The site on small ribosomal subunit protein bS6 poses a mixed chemical problem. Its strands, loop and helices put greasy and aromatic side chains alongside charged ones, so a binder has to cover nonpolar surface without stranding polar groups away from water. Here a series of antibody Fv mutants is compared against it. The structures are modeled, and every effect on binding is a prediction drawn from them rather than a measurement.

Target: MRHYEIVLLVHPDQSEQVPAMLERYKTLVTAANGKVHRVEDWGRFQLAYMINKLAKAHYLCLNIECSKETLAEIETGFRFNDAVLRHLTVKRDKAETGPSAVMKRVEKEEARKSSQQETAA

Starting Fv: VH: QVQLVQSGAEVKKPGASVKVSCKASGYTFPFEFSHWVRQAPGQGLEWMGYIEINYGETKYNEKFKGKATMTSDTSASTAYMELSSLRSDDTAVYYCARLSLMADLPPYWGQGTTVTVSS VL: DIVMTQSPSTLSASVGDRVTITCKASQSIGNNLAWYQQKPGKAPKLLISDASPLQSGVPSRFSGSGSGTEFTLTISSLQPDDFATYFCQQDYNGRWTFGQGTKLEIK

A model of the two together, with the target as the first chain:
Amino acid sequence: MRHYEIVLLVHPDQSEQVPAMLERYKTLVTAANGKVHRVEDWGRFQLAYMINKLAKAHYLCLNIECSKETLAEIETGFRFNDAVLRHLTVKRDKAETGPSAVMKRVEKEEARKSSQQETAA
Amino acid sequence: QVQLVQSGAEVKKPGASVKVSCKASGYTFPFEFSHWVRQAPGQGLEWMGYIEINYGETKYNEKFKGKATMTSDTSASTAYMELSSLRSDDTAVYYCARLSLMADLPPYWGQGTTVTVSS
Amino acid sequence: DIVMTQSPSTLSASVGDRVTITCKASQSIGNNLAWYQQKPGKAPKLLISDASPLQSGVPSRFSGSGSGTEFTLTISSLQPDDFATYFCQQDYNGRWTFGQGTKLEIK
């Protein structure tokens, strides 16, 4: 068993597939006695440059503990899923359970928007 | 905030190679690109290519294929560019610039590394 | 490759002048154009991204406009600090292309 971090870029018009997609990947991991340590939905972001003529993508981050064989099954699923534009898989030394640096930035941005909407007394 | 620090100036003889580094302080985003740009004395800016820090994916300006080799060290948040078979017309300042694929950050530029190739 | 053509290559002007630099793309790039200022011995400084928004700390005398294939950088009242070389740059497809530069000189 090894720790992996997988970042997915999903087609922005296919966000409805995300819950079912995530459940499929989680099931592959848990059925093979692995663990899902963290799932983050970073939301839709404007791309710095276009991918397949798209200006936005939906970002997901999964941190899992699984065998190399289970990882290969999951990555094969990415290749056959037209909604997955790109992925990054990185081996980690340990389980990642707290918010990622990206998720902390997303949360700070949401907090900033909330305080801008409030009137100071 | 990301700060980029490049390695120091280099003086090389023709035929040698040089490896320039570009280290980011702070955390790295996934899909983060280190672009390399050169500027010969008195000339404009010339894009050489990029490397994506976490995947190692590279894209080269065709002019620099075979001349430049870009690599990265994810754990050190460092991009490298190696120039081979140096000639006098490789004398330039070499900049790195970091860009996130997520469009909410502007590019950050390193201070530049001067490479001088002379006999 | 997307070719970026700047004009003029050199521009002589006096403090207080209004100056305009143009940049033309060989194909439509939408609003994916940046403007940089570079002084001798320094890294390029980003002034404008996405054709018109000013970066934080950039004086309001700078403005950018355009979309598609034609873009302009305007300095409404030239100051001594503005004498530098200016570059446009496209980032439409992840491959960067710079214009050849415009050297803004004191008259």

Residues are numbered sequentially along each chain, not by an antibody scheme. Antibody residues are marked heavy or light, and each mutant is judged against the working design, the best one so far.

## Heavy Y55I

Swapping tyrosine for isoleucine in CDR-H2 makes predicted binding weaker. The swap gives up an aromatic ring and a hydroxyl, but neither this mutant nor the start settles into a reliable position on the target, so contacts cannot explain the drop. The start remains the working design.

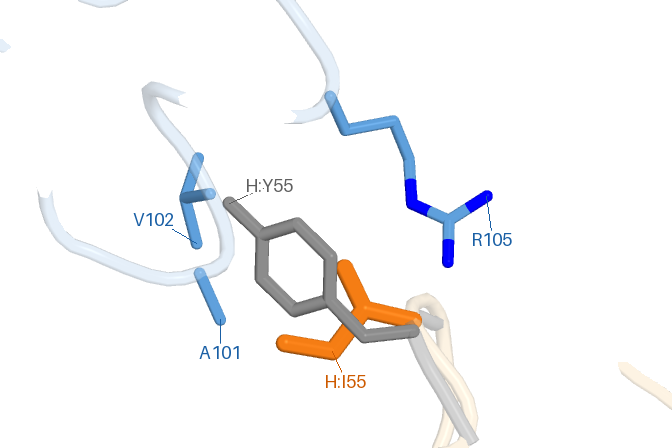
Heavy Y55I, with the old binder laid onto the new pose, shows the old side chain in gray, the new one in orange and target A101, V102 and R105 in blue. These views use one predicted model apiece and draw its polar contacts as dashes; the description keeps to bonds found in a majority of the models.

## Heavy A103K

With lysine replacing alanine in CDR-H3, computed binding goes up sharply. The antibody now takes a well-defined position, in which heavy K103 lies against target Q46, L47 and A48 and forms a backbone-to-backbone hydrogen bond with Q46. Alanine has the same backbone, so the benefit probably comes from lysine's length, its charge or both. The swap joins the working design.

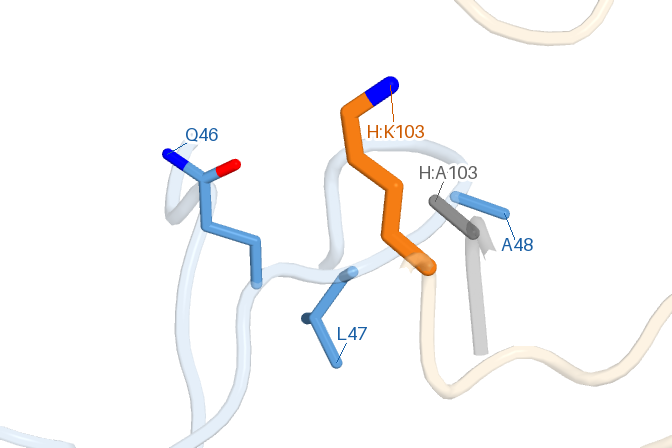
Heavy A103K is shown with target Q46, L47 and A48.

## Heavy F31V

Trading phenylalanine for valine in CDR-H1 is predicted to be very harmful. Heavy F31 rests on target V7, L9, R86, H87 and L88, all in strands, while valine keeps no lasting contact. Neighboring heavy P30 picks up target L88, but that seems a poor substitute for a broad ring covering the patch.

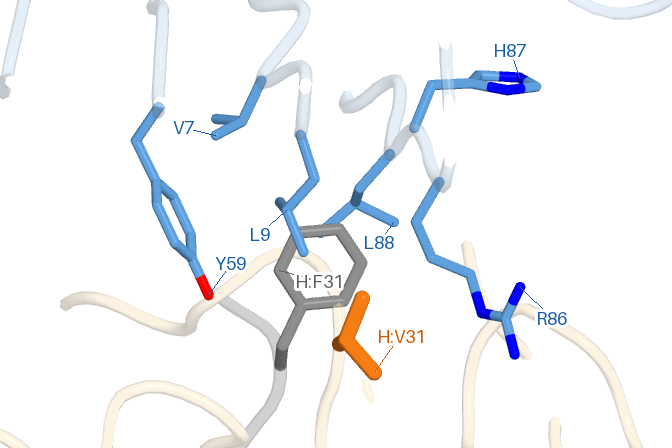
Heavy F31V appears with target V7, L9, Y59, R86, H87 and L88.

## Heavy D104A

Alanine in place of this CDR-H3 aspartate makes predicted binding stronger. The aspartate only grazes target F45, whereas the alanine's backbone hydrogen-bonds to K113 in a target helix. Removing a carboxylate with no evident partner may lower the cost of shedding water and let the loop settle. The working design now carries heavy K103 and A104.

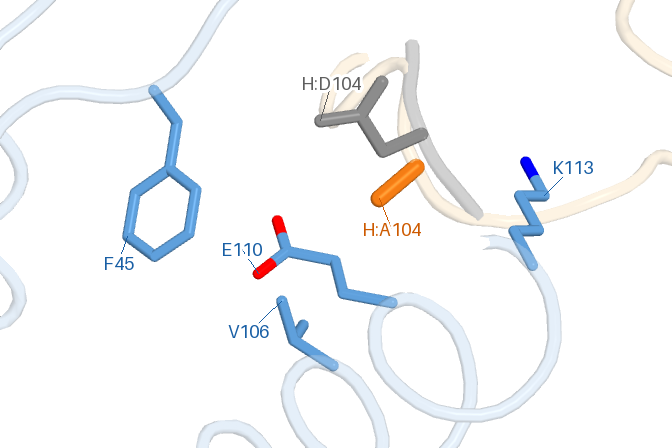
Heavy D104A is drawn with target F45, V106, E110 and K113.

## Light W96Y

When this CDR-L3 tryptophan becomes tyrosine, computed binding goes down steeply. Light W96 hydrogen-bonds to target Y49, and its replacement finds no stable partner. Target Y49 also loses its hydrogen bond with light D91 and its packing against heavy H35 and L99.

New contacts, from heavy L101 to target Y49 and from heavy Y108 to target R105, do not compensate. The tryptophan appears to organize a pocket that both chains share.

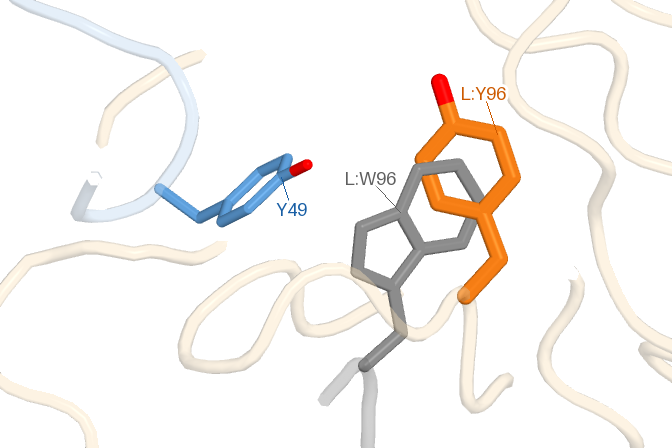
Light W96Y is shown with target Y49.

## Heavy F31M and Y55Q

Methionine in CDR-H1 together with glutamine in CDR-H2 leaves the antibody far less likely to bind, by the model. Heavy M31 still touches target L9 and R86 but misses V7, H87 and L88. Heavy Y55 leans on target R86 and hydrogen-bonds to the H87 backbone, and glutamine does neither. The salt bridge from heavy E57 to target R86 also disappears. Flat rings seem to suit these strands, though the loss cannot be divided between the swaps.

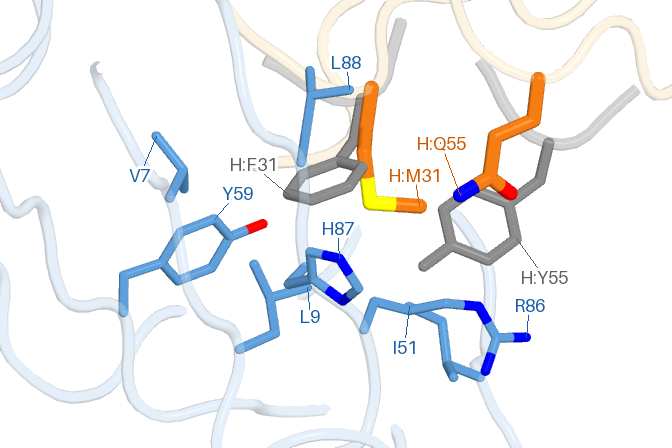
Heavy F31M and Y55Q appear with target V7, L9, I51, Y59, R86, H87 and L88.

## Heavy F31M and K103F

Pairing the same methionine with phenylalanine in CDR-H3 makes predicted binding much weaker. Heavy M31 reaches only target L9 and L88. Heavy F103 meets target F45, giving up lysine's backbone bond and its contacts along Q46 to A48. The antibody shifts, and heavy H35 and Y50 let go of target Y49. Either swap could be driving that disruption.

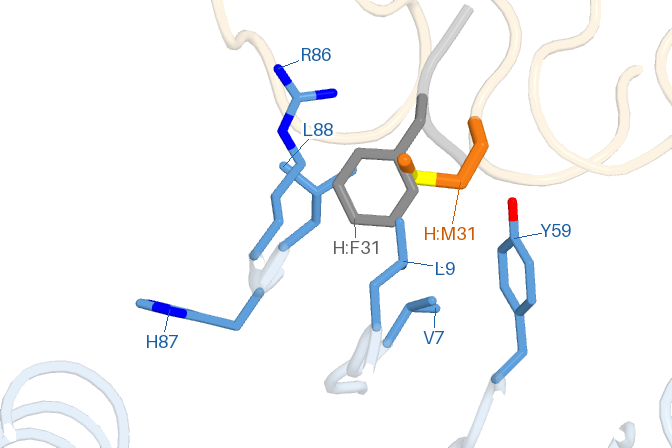
Heavy F31M from this double mutant is drawn with target V7, L9, Y59, R86, H87 and L88.

## Heavy F31R

Putting arginine at this CDR-H1 position sends computed binding far down. The phenylalanine's contacts give way to a complex that can no longer be placed with confidence. A positive charge is probably unwelcome among target V7, L9 and L88, especially with target R86 nearby. The working design keeps heavy F31.

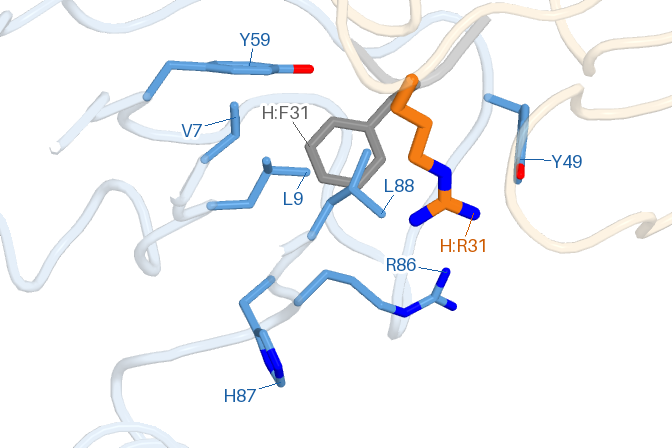
Heavy F31R is shown with target V7, L9, Y49, Y59, R86, H87 and L88.

## Heavy A104S

Serine for alanine in CDR-H3 is predicted to be harmless, with no clear gain. It preserves the backbone hydrogen bond to target K113 and adds a contact with target E110. Either small, uncharged residue seems to fit, and alanine stays.

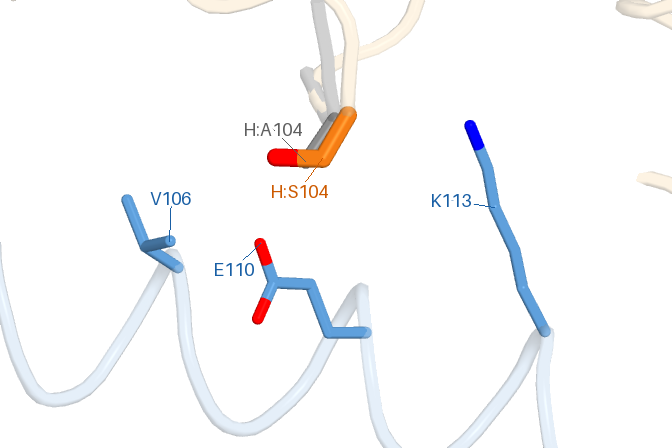
Heavy A104S appears with target V106, E110 and K113.

## Heavy E57D

Shortening this CDR-H2 glutamate to aspartate leaves predicted binding about the same. Both acids form a salt bridge with target R86, and in the mutant heavy E52 forms one too. The flexible arginine can apparently accommodate either length. The swap is not carried forward.

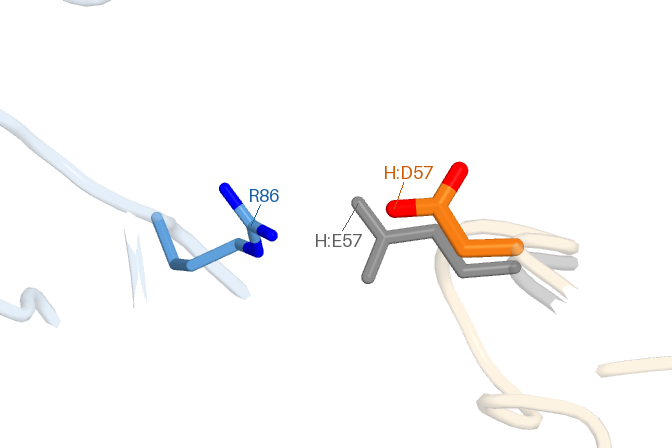
Heavy E57D is drawn with target R86.

## Light Q55A

After glutamine is trimmed to alanine in CDR-L2, computed binding holds roughly steady. The glutamine has no persistent contact, and the alanine merely brushes target R112. This side chain seems to contribute little, and the working design is unchanged.

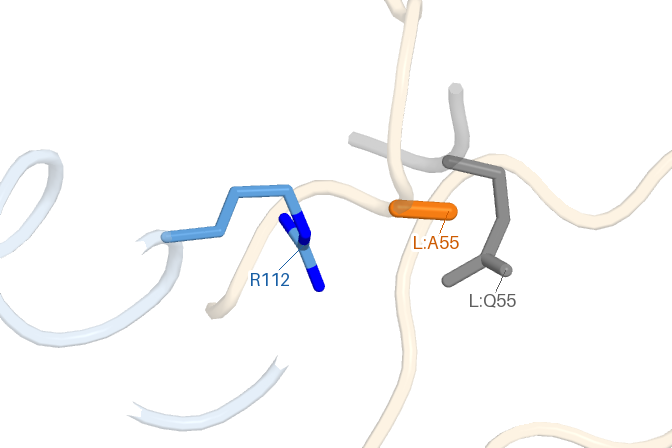
Light Q55A is shown with target R112.

## Heavy K103R and light L54I

With arginine in CDR-H3 and isoleucine in CDR-L2, the antibody is about as likely to bind, by the model. Heavy R103 keeps the backbone bond to target Q46 and still lies against Q46 and A48, though not L47. Light I54 retains leucine's backbone hydrogen bond to target Q116. Each swap preserves the character of its side chain, which may be why so little changes. Neither is kept.

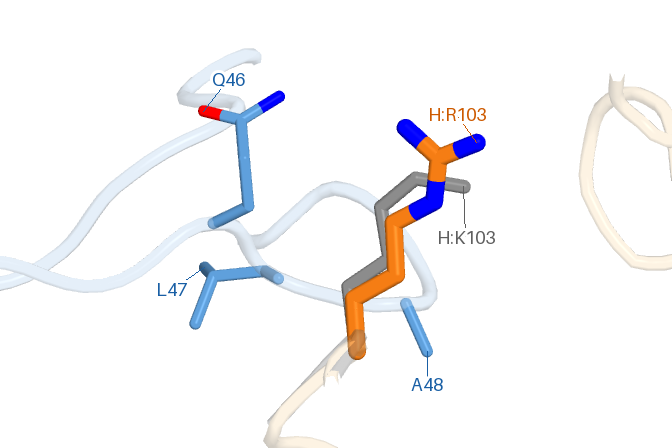
Heavy K103R appears with target Q46, L47 and A48.

## Heavy K103I

Replacing the same lysine with isoleucine is predicted to be severely harmful. Where lysine tracks target Q46 to A48, this mutant has no dependable binding position. Isoleucine is shorter, uncharged and branched next to the backbone, and any of those differences could be responsible. Lysine stays.

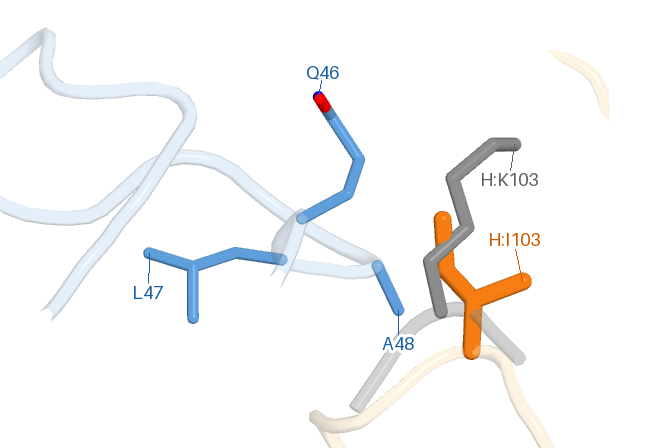
Heavy K103I is drawn with target Q46, L47 and A48.

## Heavy F33Y and L101T

Tyrosine in CDR-H1 plus threonine in CDR-H3 makes computed binding go up. Heavy Y33 sits against target Y49, as the phenylalanine does. Heavy T101 keeps the backbone-to-backbone bond with target A48, but exchanges leucine's packing on target L47 and I51 for a hydrogen bond to target Y59.

Nearby, heavy L99 gains target A48, and heavy M102 moves from target V102 to V106. The new hydrogen bond may help, but neither swap is tested alone. Both enter the working design.

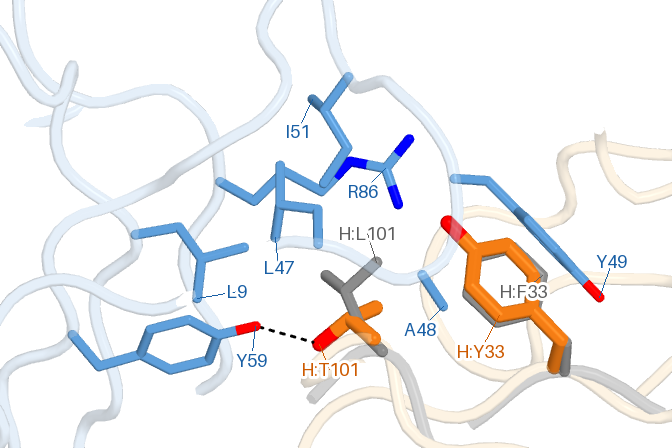
Heavy L101T and F33Y are shown with target L9, L47, A48, Y49, I51, Y59 and R86.

## Heavy K103M

With methionine replacing the CDR-H3 lysine, predicted binding is far weaker. Lysine holds target Q46 and A48, while the mutant cannot be reliably positioned. Methionine is long and unbranched, so reach alone seems insufficient. Positive charge best separates lysine and arginine from the other residues tried here, although no salt bridge appears that would explain why. The swap is dropped.

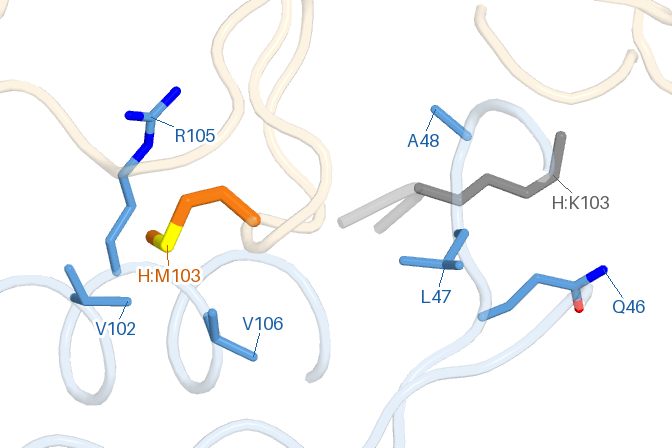
Heavy K103M, laid onto the working design's pose, appears with target Q46, L47, A48, V102, R105 and V106.

## What bS6 wants from a binder

The best design overall carries heavy F33Y, L101T, A103K and D104A. Its predicted binding is far stronger than that of the start, and its interface is modeled with confidence.

Final Fv: VH: QVQLVQSGAEVKKPGASVKVSCKASGYTFPFEYSHWVRQAPGQGLEWMGYIEINYGETKYNEKFKGKATMTSDTSASTAYMELSSLRSDDTAVYYCARLSTMKALPPYWGQGTTVTVSS VL: DIVMTQSPSTLSASVGDRVTITCKASQSIGNNLAWYQQKPGKAPKLLISDASPLQSGVPSRFSGSGSGTEFTLTISSLQPDDFATYFCQQDYNGRWTFGQGTKLEIK

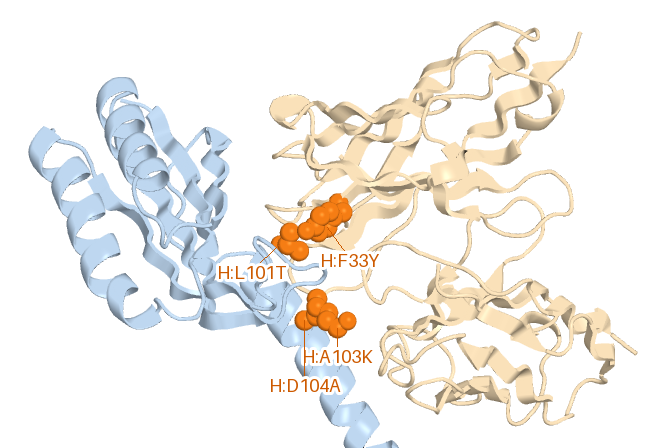
The whole final complex shows the target in pale blue, the antibody in pale orange and the side chains that differ from the start as orange spheres.

On the target's strands, the predictions favor phenylalanine at heavy 31 over the nonpolar patch, with tyrosine at heavy 55 and either acid at heavy 57 meeting target R86. Around target Y49, they favor tryptophan at light 96, in a pocket shared with light D91 and heavy Y33, H35, Y50 and L99.

CDR-H3 uses its backbone to hold target Q46, A48 and K113. Here the predictions favor a long, positive side chain at heavy 103, a small neutral one at heavy 104, and threonine at heavy 101 in combination with tyrosine at heavy 33. Light 54 and 55 appear tolerant of the swaps tried.

The predictions disfavor a small or positively charged residue at heavy 31, a nonpolar one at heavy 103, aspartate at heavy 104, and even the seemingly mild change to tyrosine at light 96.